Nanobody design against the RelE toxin: reading an interface residue by residue

The target is RelE, the toxin of an addiction module from Alteromonadales; toxins of this family stop protein synthesis by cutting messenger RNA on the ribosome. The sequence used here may be one domain of the protein.

Target, RelE: MTEKLKNKHVGTHFTVEHCDKAIDSFEDALVSVSPHKKKKTVTNAIIQLIDRLANGKRMSKENFPQEGNLPQGKGKFNAFKKIPVRAYCWLSTKHPNTYFISHYTYKDKQKLDKRDIDKVHANWNSKEK

The binder is a nanobody of 116 residues, and it serves as our first template.

Starting binder: QVQLVESGGGLVRTGGSLRLSCAASGSSISSYVVKWYRQAPGLQREWIATIIPEMEPNYASSVEGRFTGSRENEETVYLYLNNLEPEDTAVYYCEVFDSKTGRTYWGQGTQVTVSS

Predicted complex (target, then binder):
């Protein structure tokens, strides 16, 4: 059975939970991943990164950079990635020890764009307000 | 149960610096996510920083660039307050959530007063 993303991952330090439609966005990002056999490799790598995060394992600035600002001055969101797929997430202030994954995207460019920021802000408002 | 003690508050002039400490009584703080809050008189408690084991701290925009969290040993989490302004006057609290008990623990707070 091929491993798949679960909606919620509970680890020793954090819960990592997908926002609404975040898993759908992962499947959309995988459509662009080529060749087809790489889709499984990317999926397994993302699952391993989520498990690492949930268990409080070291996450370097290169592999888990802070990216853009959250609304209302509430800090910054992070990315984690397995090229060419990137995930955006933040550590909740309202929900204890909970990372929310906003969405995944296919990135053939290294630059954070406004559409990703807007999605993070919309999902943040839904979970934190 | 986790008992937290903040220290390091005091009176400083505008532009001054302080180092706040958060320690767990009789135990290690090294594995906990430590949050810092502050509360000025008549205002609601404001989140200002989260100090995460093995990861970069996260800061409220009001303090970013001026405040720095650090873990210099296993017993104490620090918050360095630099370039202090009168608006930073508040009682500063540290907070830990213990996932094993499902409970949140707060210190009693340490007063920071910034004069013009």
């Amino acid at each position: 059975m091929t491993e798949k993303l679960k909606n919620k991952h509970v680890g020793t330090h954090f819960t990592v939970e997908h926002c609404d439609k975040a898993i759908d966005s992962f499947e959309d990002a995988l459509v662009s991943v080529s060749p087809h056999k790489k889709k499984k490799t990317v999926t397994n790598a993302i699952i391993q990164l989520i498990d690492r995060l949930a268990n409080g394992k070291r996450m370097s600035k290169e592999n888990f950079p802070q990216e853009g600002n959250l609304p209302q001055g509430k800090g910054k969101f992070n990315a984690f990635k397995k090229i060419p797929v990137r995930a955006y997430c933040w550590l909740s202030t309202k929900h204890p020890n909970t990372y929310f994954i906003s969405h995944y995207t296919y990135k053939d460019k290294q630059k954070l764009d406004k559409r990703d920021i807007d999605k993070v802000h919309a999902n943040w408002n839904s979970k934190e307000k | 149960q986790v008992q937290l003690v903040e220290s390091g508050g005091g009176l400083v002039r505008t532009g001054g610096s302080l180092r706040l400490s958060c320690a767990a009584s009789g135990s290690s703080i090294s594995s906990y996510v430590v949050k810092w809050y502050r509360q000025a008189p008549g205002l609601q408690r404001e989140w200002i920083a989260t100090i995460i084991p093995e990861m970069e701290p996260n800061y409220a925009s009001s303090v970013e660039g001026r405040f720095t969290g650090s873990r210099e040993n296993e017993e104490t989490v620090y918050l360095y307050l630099n370039n202090l302004e009168p608006e930073d006057t508040a009682v500063y609290y540290c907070e830990v959530f213990d996932s094993k008990t499902g409970r949140t623990y707060w210190g009693q707070g340490t007063q920071v007063t910034v004069s013009s």

Residues are numbered sequentially along each chain, so binder numbers do not follow antibody conventions. All structures and binding outcomes in these notes are computer predictions; nothing has been measured in the laboratory.

The site on the target combines two characters. Phe14, Leu53, Met59, Phe64 and Leu91 offer greasy surface, while Lys57, Arg58, Lys61, Lys74 and Lys76 bring positive charge. The binder meets it mostly with its second loop, CDR2, helped by CDR1, CDR3 and some framework residues. Each mutant below carries two replacements and is compared with the template of the moment.

Trial 1. Due to p.Met55Gly and p.Phe97Leu, the interaction is predicted to be severely undermined. In the template, binder Met55 in CDR2 packs against target Leu53, Met59 and Phe64. Glycine has no side chain to put there, and steady contact disappears; neighboring Ile52 also loses target Leu91. In CDR3, Leu97 still packs on target Pro96 and adds Asn97. The lost greasy contact at 55 probably matters, though the pair was tested together. The template stays.

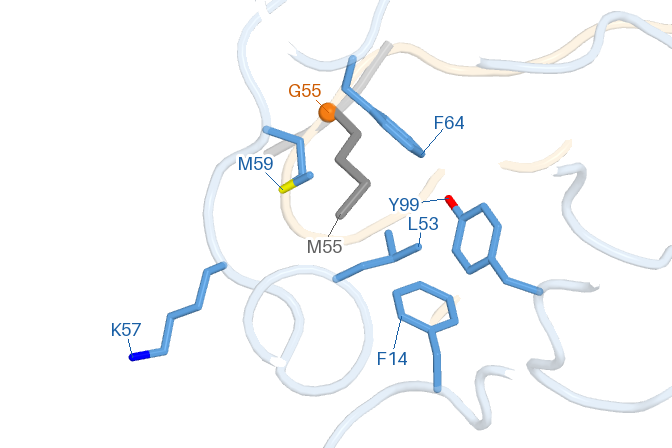
Close-up of p.Met55Gly, with the old side chain gray, the new one orange and target residues, including Leu53, Met59 and Phe64, in blue. These views use one predicted model apiece and draw its polar contacts as dashes; some don't hold up in repeat predictions, and the text doesn't count them.

Trial 2. If we introduce p.Ser31Gly and p.Tyr59Met, what we will see, according to the prediction, is much looser binding. Ser31 in CDR1 only grazes target His13, and Tyr59 in CDR2 only grazes target Gly73 and Gly75. The model cannot place this mutant reliably, so its new contacts are unreadable and the size of the loss goes unexplained. The template is unchanged.

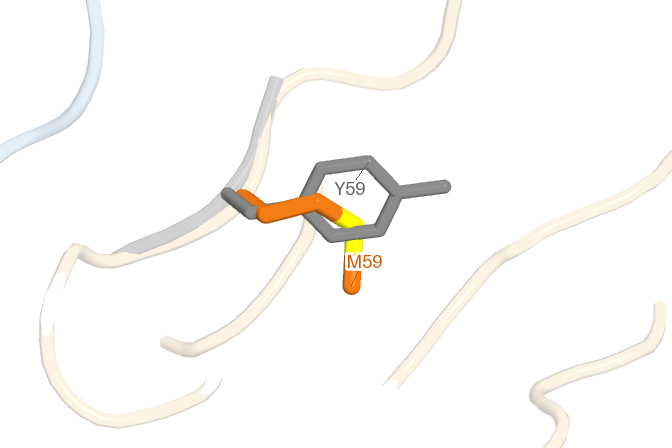
Close-up of p.Tyr59Met, with the mutant laid onto the earlier design's pose and no target residue close enough to be drawn.

Trial 3. Summary for p.Met55Ser and p.Asn58Asp: a large predicted setback. Binder Met55 fills the greasy patch described in Trial 1. Asn58, also in CDR2, packs on target Gly75, and its side chain hydrogen-bonds to the backbone of target Lys76. No trustworthy placement emerges for the mutant. One plausible reason is that serine, small and polar, is a poor substitute for methionine against greasy residues. The template stays.

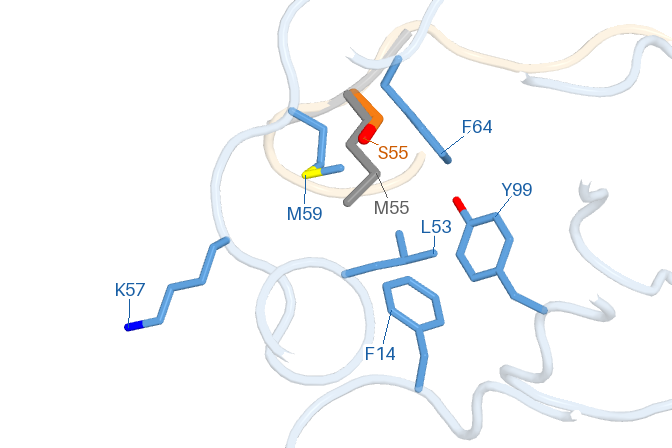
Close-up of p.Met55Ser, with the mutant laid onto the earlier design's pose and target residues including Leu53, Met59 and Phe64 drawn.

Trial 4. Bearing the p.Glu54Asp and p.Phe97Met substitutions, the binder is predicted to bind the target far less strongly. Yet the contacts look similar. Asp54 in CDR2 still packs on target Arg58, and Met97 in CDR3 holds target Pro96 and adds Asn97. Elsewhere, the binder's Ser99 gains a hydrogen bond to the backbone of target Thr12, while Lys35 loses one to the backbone of target Thr93. These changes do not account for so large a drop. The template stays.

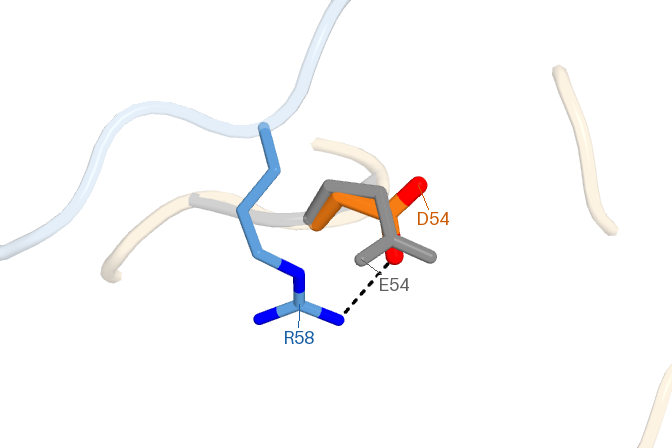
Close-up of p.Glu54Asp, with target Arg58 drawn.

Trial 5. Due to p.Met55Leu and p.Tyr59Ser, the interaction is predicted to be undermined. Leu55 keeps target Met59 and Phe64 but gives up Leu53. Ser59 retains only a light touch on target Gly75, where Tyr59 also grazed Gly73. Leucine is greasy too, but its shorter, branched side chain may fill this patch less well than methionine does. The template stays.

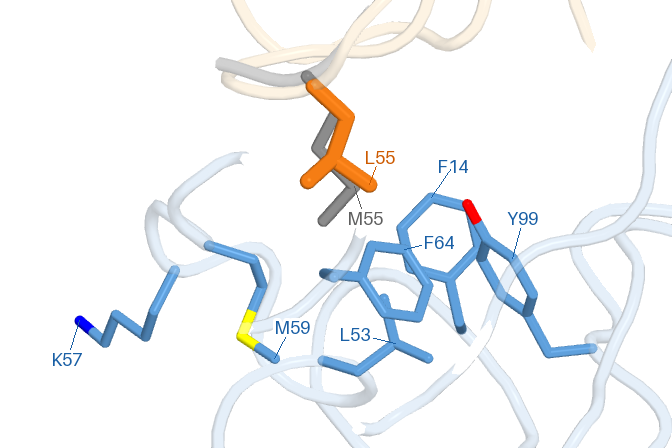
Close-up of p.Met55Leu, with target residues including Leu53, Met59 and Phe64 drawn.

Trial 6. If we introduce p.Asn58Tyr and p.Tyr59Arg, what we will see is much looser binding, as the model predicts it. The whole binder settles in a different pose. Tyr58 now packs on target Glu3 and Lys4, instead of holding Gly75 and the backbone of Lys76, and Arg59 sits lightly near target Met1. Tyrosine is much bulkier than asparagine and may not fit the original spot, but the two replacements cannot be separated. The template stays.

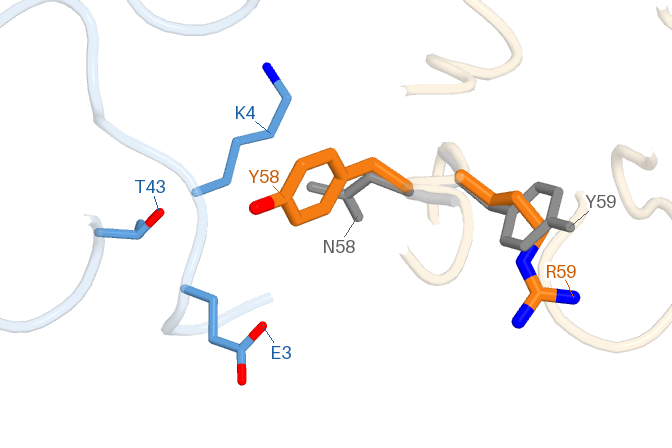
Close-up of p.Asn58Tyr and p.Tyr59Arg, with the old binder laid onto the new pose and target Glu3, Lys4 and Thr43 drawn.

Trial 7. Summary for p.Pro57Ser and p.Asn58His: a predicted improvement. At CDR2 position 57, the backbone hydrogen bond to target Gln66 is kept. His58 leaves target Gly75 and Lys76, packs instead on Gln66 and Leu91, and hydrogen-bonds with Tyr99. Nearby, the binder's Thr50 gains target Leu91 and Ile52 gains Phe14, while Trp47 loses Gly75. Histidine's ring can both pack and hydrogen-bond, which plausibly suits this mixed spot. Both replacements are carried forward, and this mutant becomes the template.

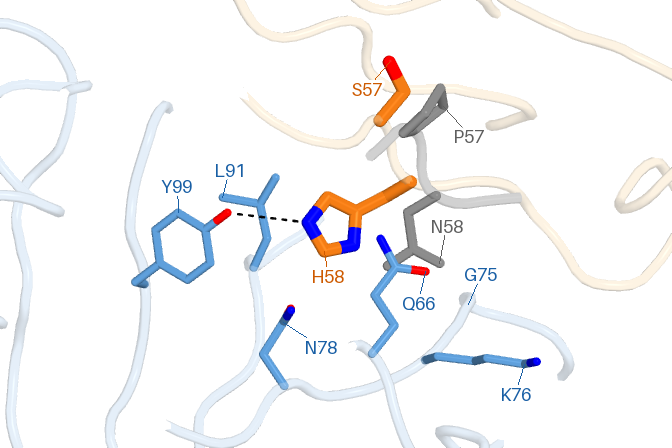
Close-up of p.Asn58His and p.Pro57Ser, with target residues including Gln66, Lys76, Leu91 and Tyr99 drawn.

Trial 8. Bearing the p.His58Pro and p.Phe97Tyr substitutions, the binder is predicted to bind the target far less strongly. Pro58 still packs on target Leu91 but loses Gln66 and the hydrogen bond with Tyr99. Tyr97 packs on target Pro96 and Asn97, just as Phe97 does in the template, and the binder's Pro53 gains target His13. Proline's side chain cannot hydrogen-bond, which may be part of the cost. The template keeps His58 and Phe97.

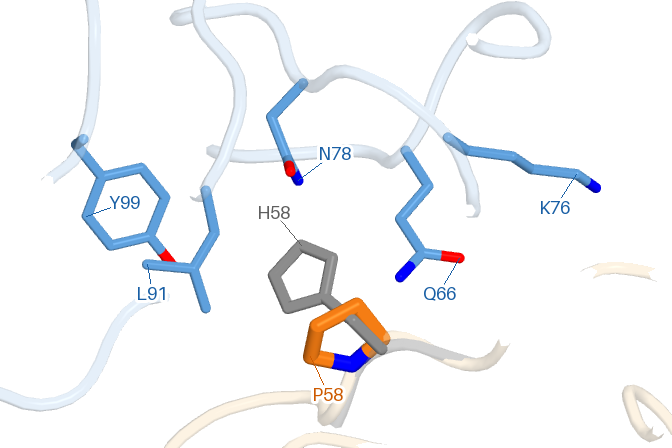
Close-up of p.His58Pro, with target residues including Gln66, Leu91 and Tyr99 drawn.

Trial 9. Due to p.Ser31Gly and p.Ser57Tyr, the interaction is predicted to be undermined. Little in the contacts says why. Gly31 still grazes target His13, Tyr57 keeps the backbone hydrogen bond to target Gln66, and the binder's Trp47 even regains Gly75. The result is best left unexplained. The template stays.

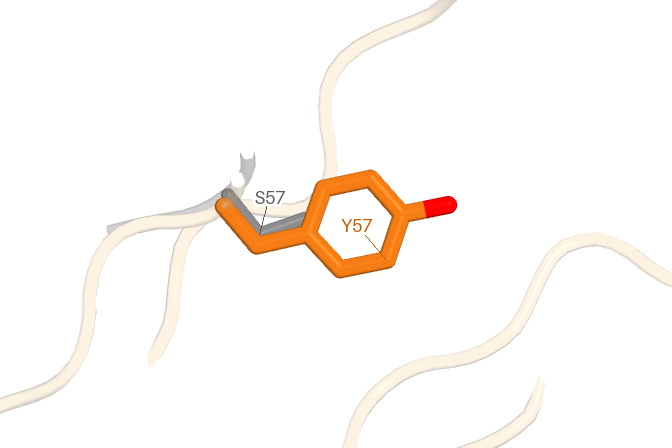
Close-up of p.Ser57Tyr, with no target residue close enough to be drawn.

Trial 10. If we introduce p.Ser57Arg and p.Phe97Asp, what we will see is much looser binding, by the model's estimate. Arg57 preserves the backbone hydrogen bond to target Gln66. Asp97 still packs on target Pro96 and makes a backbone hydrogen bond to Asn97. However, the binder's Glu56 no longer packs on target Lys61, nor His58 on Gln66. A negative charge is perhaps a poor partner for Pro96, but either replacement could be responsible. The template stays.

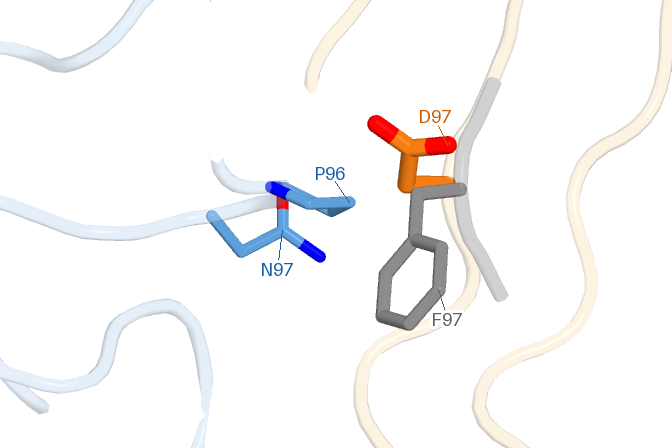
Close-up of p.Phe97Asp, with target Pro96 and Asn97 drawn.

Trial 11. Summary for p.Glu56Asn and p.His58Gln: a predicted setback. Glu56 in CDR2 packs on target Lys61 and Gln66, which Asn56 merely brushes. Gln58 trades the template's contacts with target Gln66, Leu91 and Tyr99 for side-chain hydrogen bonds to the backbone of Lys76 and to Asn78. The binder's Thr50 also loses Leu91. Asparagine lacks the negative charge that suits Lys61, a likely contributor. The template stays.

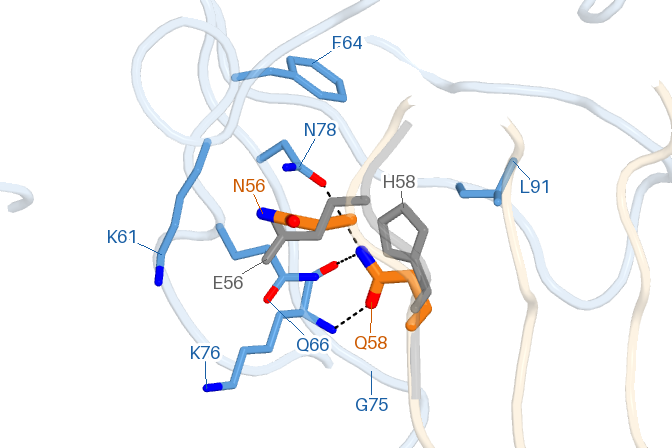
Close-up of p.His58Gln and p.Glu56Asn, with target residues including Lys61, Gln66, Lys76, Asn78 and Leu91 drawn.

Trial 12. Bearing the p.Pro53Ser and p.Ser57Arg substitutions, the binder is predicted to bind the target far less strongly. Pro53, in CDR2, lightly touches target His13 and Gly56 in the template, while residue 57 supplies its usual backbone hydrogen bond to Gln66. The predicted placement of the mutant is too uncertain to interpret, so no contact-based reason can be offered. The template stays.

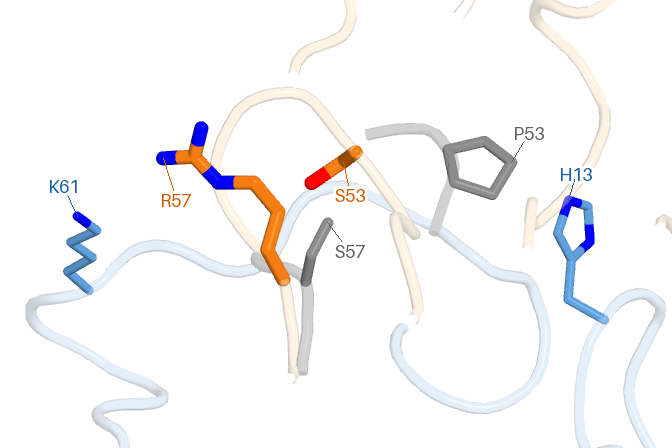
Close-up of p.Ser57Arg and p.Pro53Ser, with target His13 and Lys61 drawn.

Trial 13. Due to p.Thr50Val and p.Pro53Asp, the interaction is predicted to be severely undermined. Val50 continues to pack on target Leu91, as Thr50 does. Asp53 has no steady partner on the target, and the binder's His58 loses Gln66, although Val33 gains His13. The contact changes are modest beside the predicted loss, and they do not settle which replacement is to blame. The template stays.

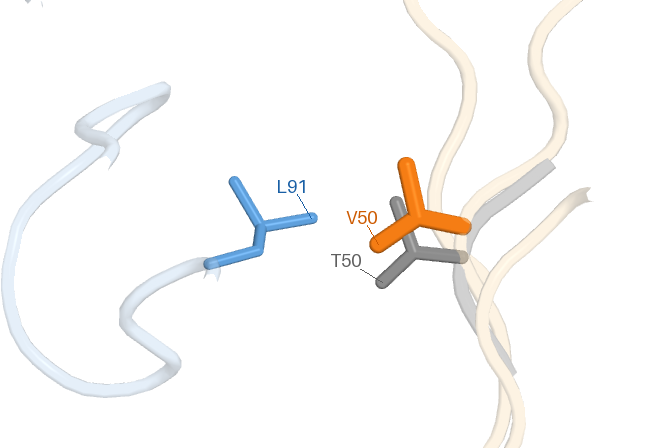
Close-up of p.Thr50Val, with target Leu91 drawn.

Trial 14. If we introduce p.Lys35Arg and p.Phe97His, what we will see is steady binding, as far as the prediction goes. Lys35 in CDR1 lightly touches target Ser92 and Thr93; Arg35 shifts that light touch to Pro96 and Asn97. His97 still packs on those two residues and adds a backbone hydrogen bond to Asn97, with which the binder's Ser99 also bonds. Histidine, like phenylalanine, is aromatic, which may help preserve the packing. With no clear gain, the template stays.

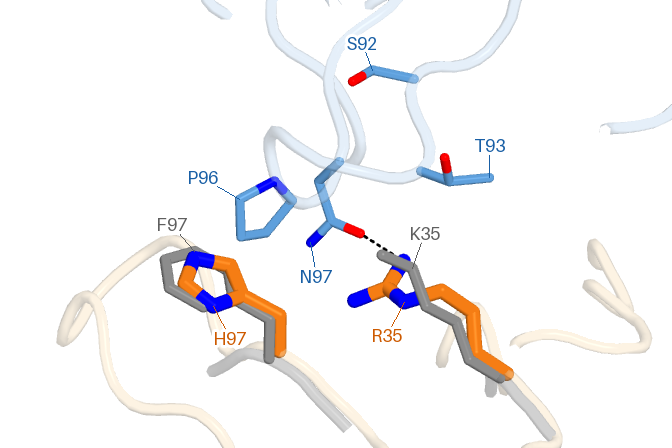
Close-up of p.Phe97His and p.Lys35Arg, with target Ser92, Thr93, Pro96 and Asn97 drawn.

Trial 15. Summary for p.Phe97Asn and p.Ser99Pro: a neutral change, by prediction. The binder's Asn97 packs on target Pro96 and forms a backbone hydrogen bond to target Asn97. Ser99 in CDR3 only brushes target Thr12, whereas Pro99 packs on Thr12 and His13. This added packing may offset the loss of the large phenylalanine ring. The template stays.

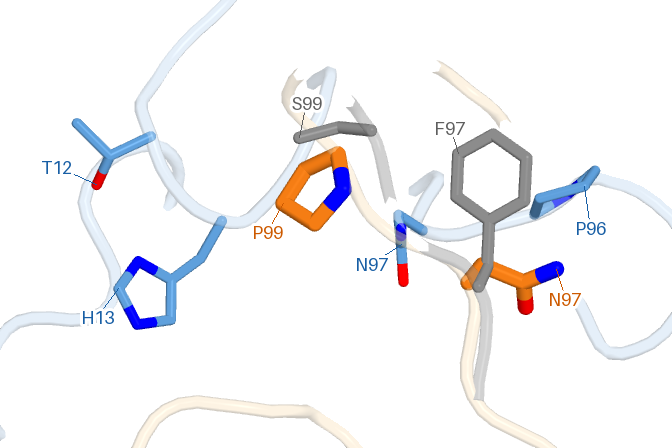
Close-up of p.Phe97Asn and p.Ser99Pro, with target Thr12, His13, Pro96 and Asn97 drawn.

Trial 16. Bearing the p.Thr50Asp and p.Phe97Leu substitutions, the binder is predicted to bind the target far less strongly. In the template, Thr50 packs on target Leu91, and Phe97 on target Pro96 and Asn97. The mutant has no dependable placement, so its own contacts cannot be read. A negative charge facing greasy Leu91 is a reasonable suspect, though not an isolated one. The template stays.

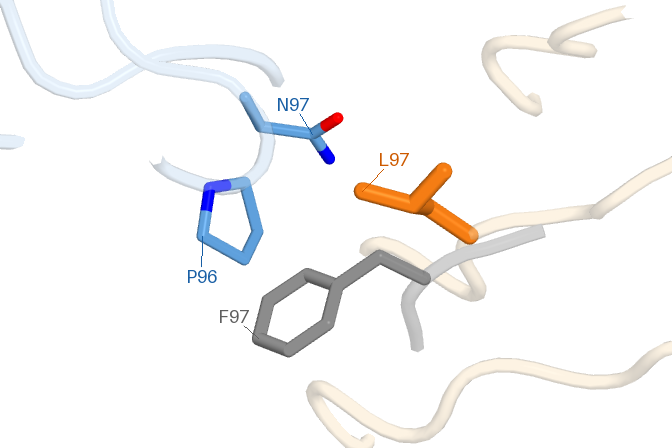
Close-up of p.Phe97Leu, with the mutant laid onto the earlier design's pose and target Pro96 and Asn97 drawn.

Trial 17. Due to p.Lys35Ser and p.Ser99Arg, the interaction is predicted to be reinforced. Ser35 makes no steady contact, so only the light touch of Lys35 is given up. Arg99 does far more than Ser99: its side chain hydrogen-bonds to the backbone of target Gly11 and to Thr15, and it packs on His13 and Phe14. Arginine's long, polar side chain plausibly lets it reach all of these. Both replacements are carried forward, and this mutant is the new template.

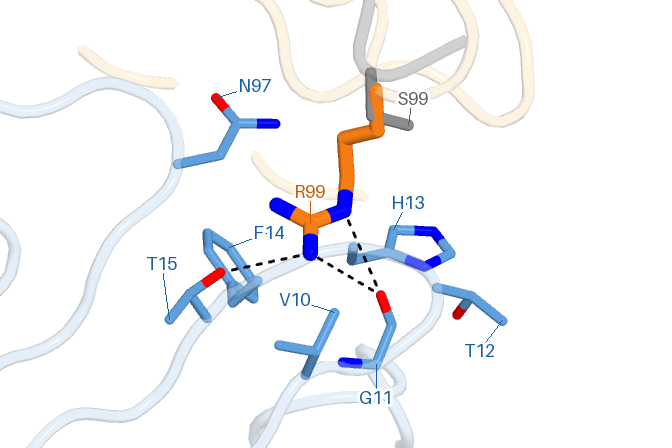
Close-up of p.Ser99Arg, with target residues including Gly11, His13, Phe14 and Thr15 drawn.

Trial 18. If we introduce p.Met55Leu and p.Arg99Ser, what we will see is looser binding, again as a prediction. Leu55 packs on target Arg58 and Met59, where Met55 holds Leu53, Gly56 and Phe64. Ser99 falls back to a light touch on target Thr12, giving up Arg99's hydrogen bonds and packing. The binder's Glu54 gains Arg58. The lost contacts at 99 fit the outcome, but the change at 55 may share in it. The template stays.

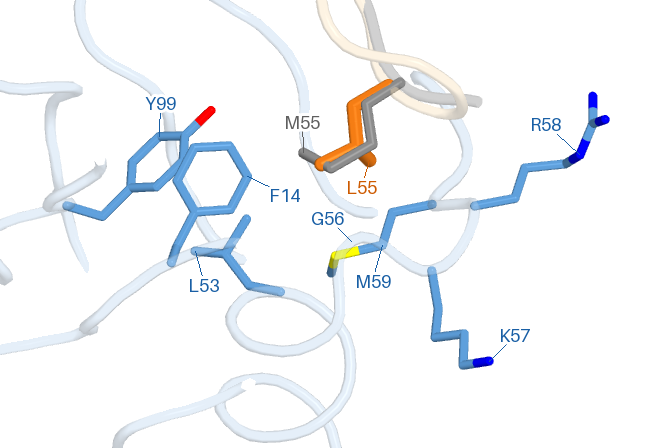
Close-up of p.Met55Leu, with target residues including Leu53, Gly56, Arg58 and Met59 drawn.

The best design overall is therefore the mutant from Trial 17, which carries p.Lys35Ser, p.Pro57Ser, p.Asn58His and p.Ser99Arg. It is predicted to bind far better than the starting binder.

Final binder: QVQLVESGGGLVRTGGSLRLSCAASGSSISSYVVSWYRQAPGLQREWIATIIPEMESHYASSVEGRFTGSRENEETVYLYLNNLEPEDTAVYYCEVFDRKTGRTYWGQGTQVTVSS

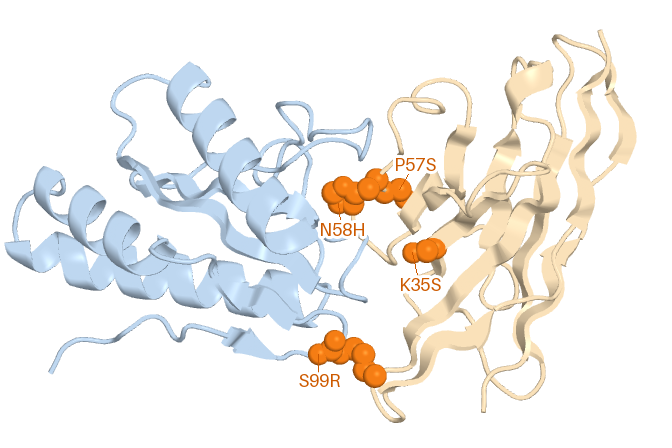
The whole final complex, with the target pale blue, the binder pale orange and the side chains that differ from the start shown as orange spheres.

What does this target want from a binder? Every trial changes two residues, so these lessons describe what the predictions favor, not proven single effects.

At binder position 55, they favor methionine against target Leu53 and Phe64; glycine, serine and leucine all appear in weaker mutants. At 58, they favor histidine, which packs on Gln66 and Leu91 and hydrogen-bonds with both Gln66 and Tyr99 in the final model. Proline and glutamine there accompany losses. At 99, they favor a long, polar arginine reaching Gly11, His13, Phe14 and Thr15.

Charge should match the site. Glu56 pairs with target Lys61 and Glu64 with Lys76; the first is worth keeping, since its one replacement came with a loss, and the second is untested. Near Leu91, threonine at 50 is the safer choice, as valine and aspartate both occur in much weaker mutants. Proline at 53 likewise looks better left alone.

Position 57 holds target Gln66 through its backbone, so the bond can survive a change of side chain, but mutants with tyrosine or arginine there still fare worse than those with serine. Position 97 is harder to read: histidine and asparagine appear in neutral mutants, while leucine, methionine, tyrosine and aspartate appear in much weaker ones. Position 35 seems tolerant, with arginine in a neutral mutant and serine in an improved one.

Above all, the predictions advise against emptying the greasy patch under Met55, and against judging a replacement by its contacts alone, since several mutants keep most of theirs and are still predicted to bind less well.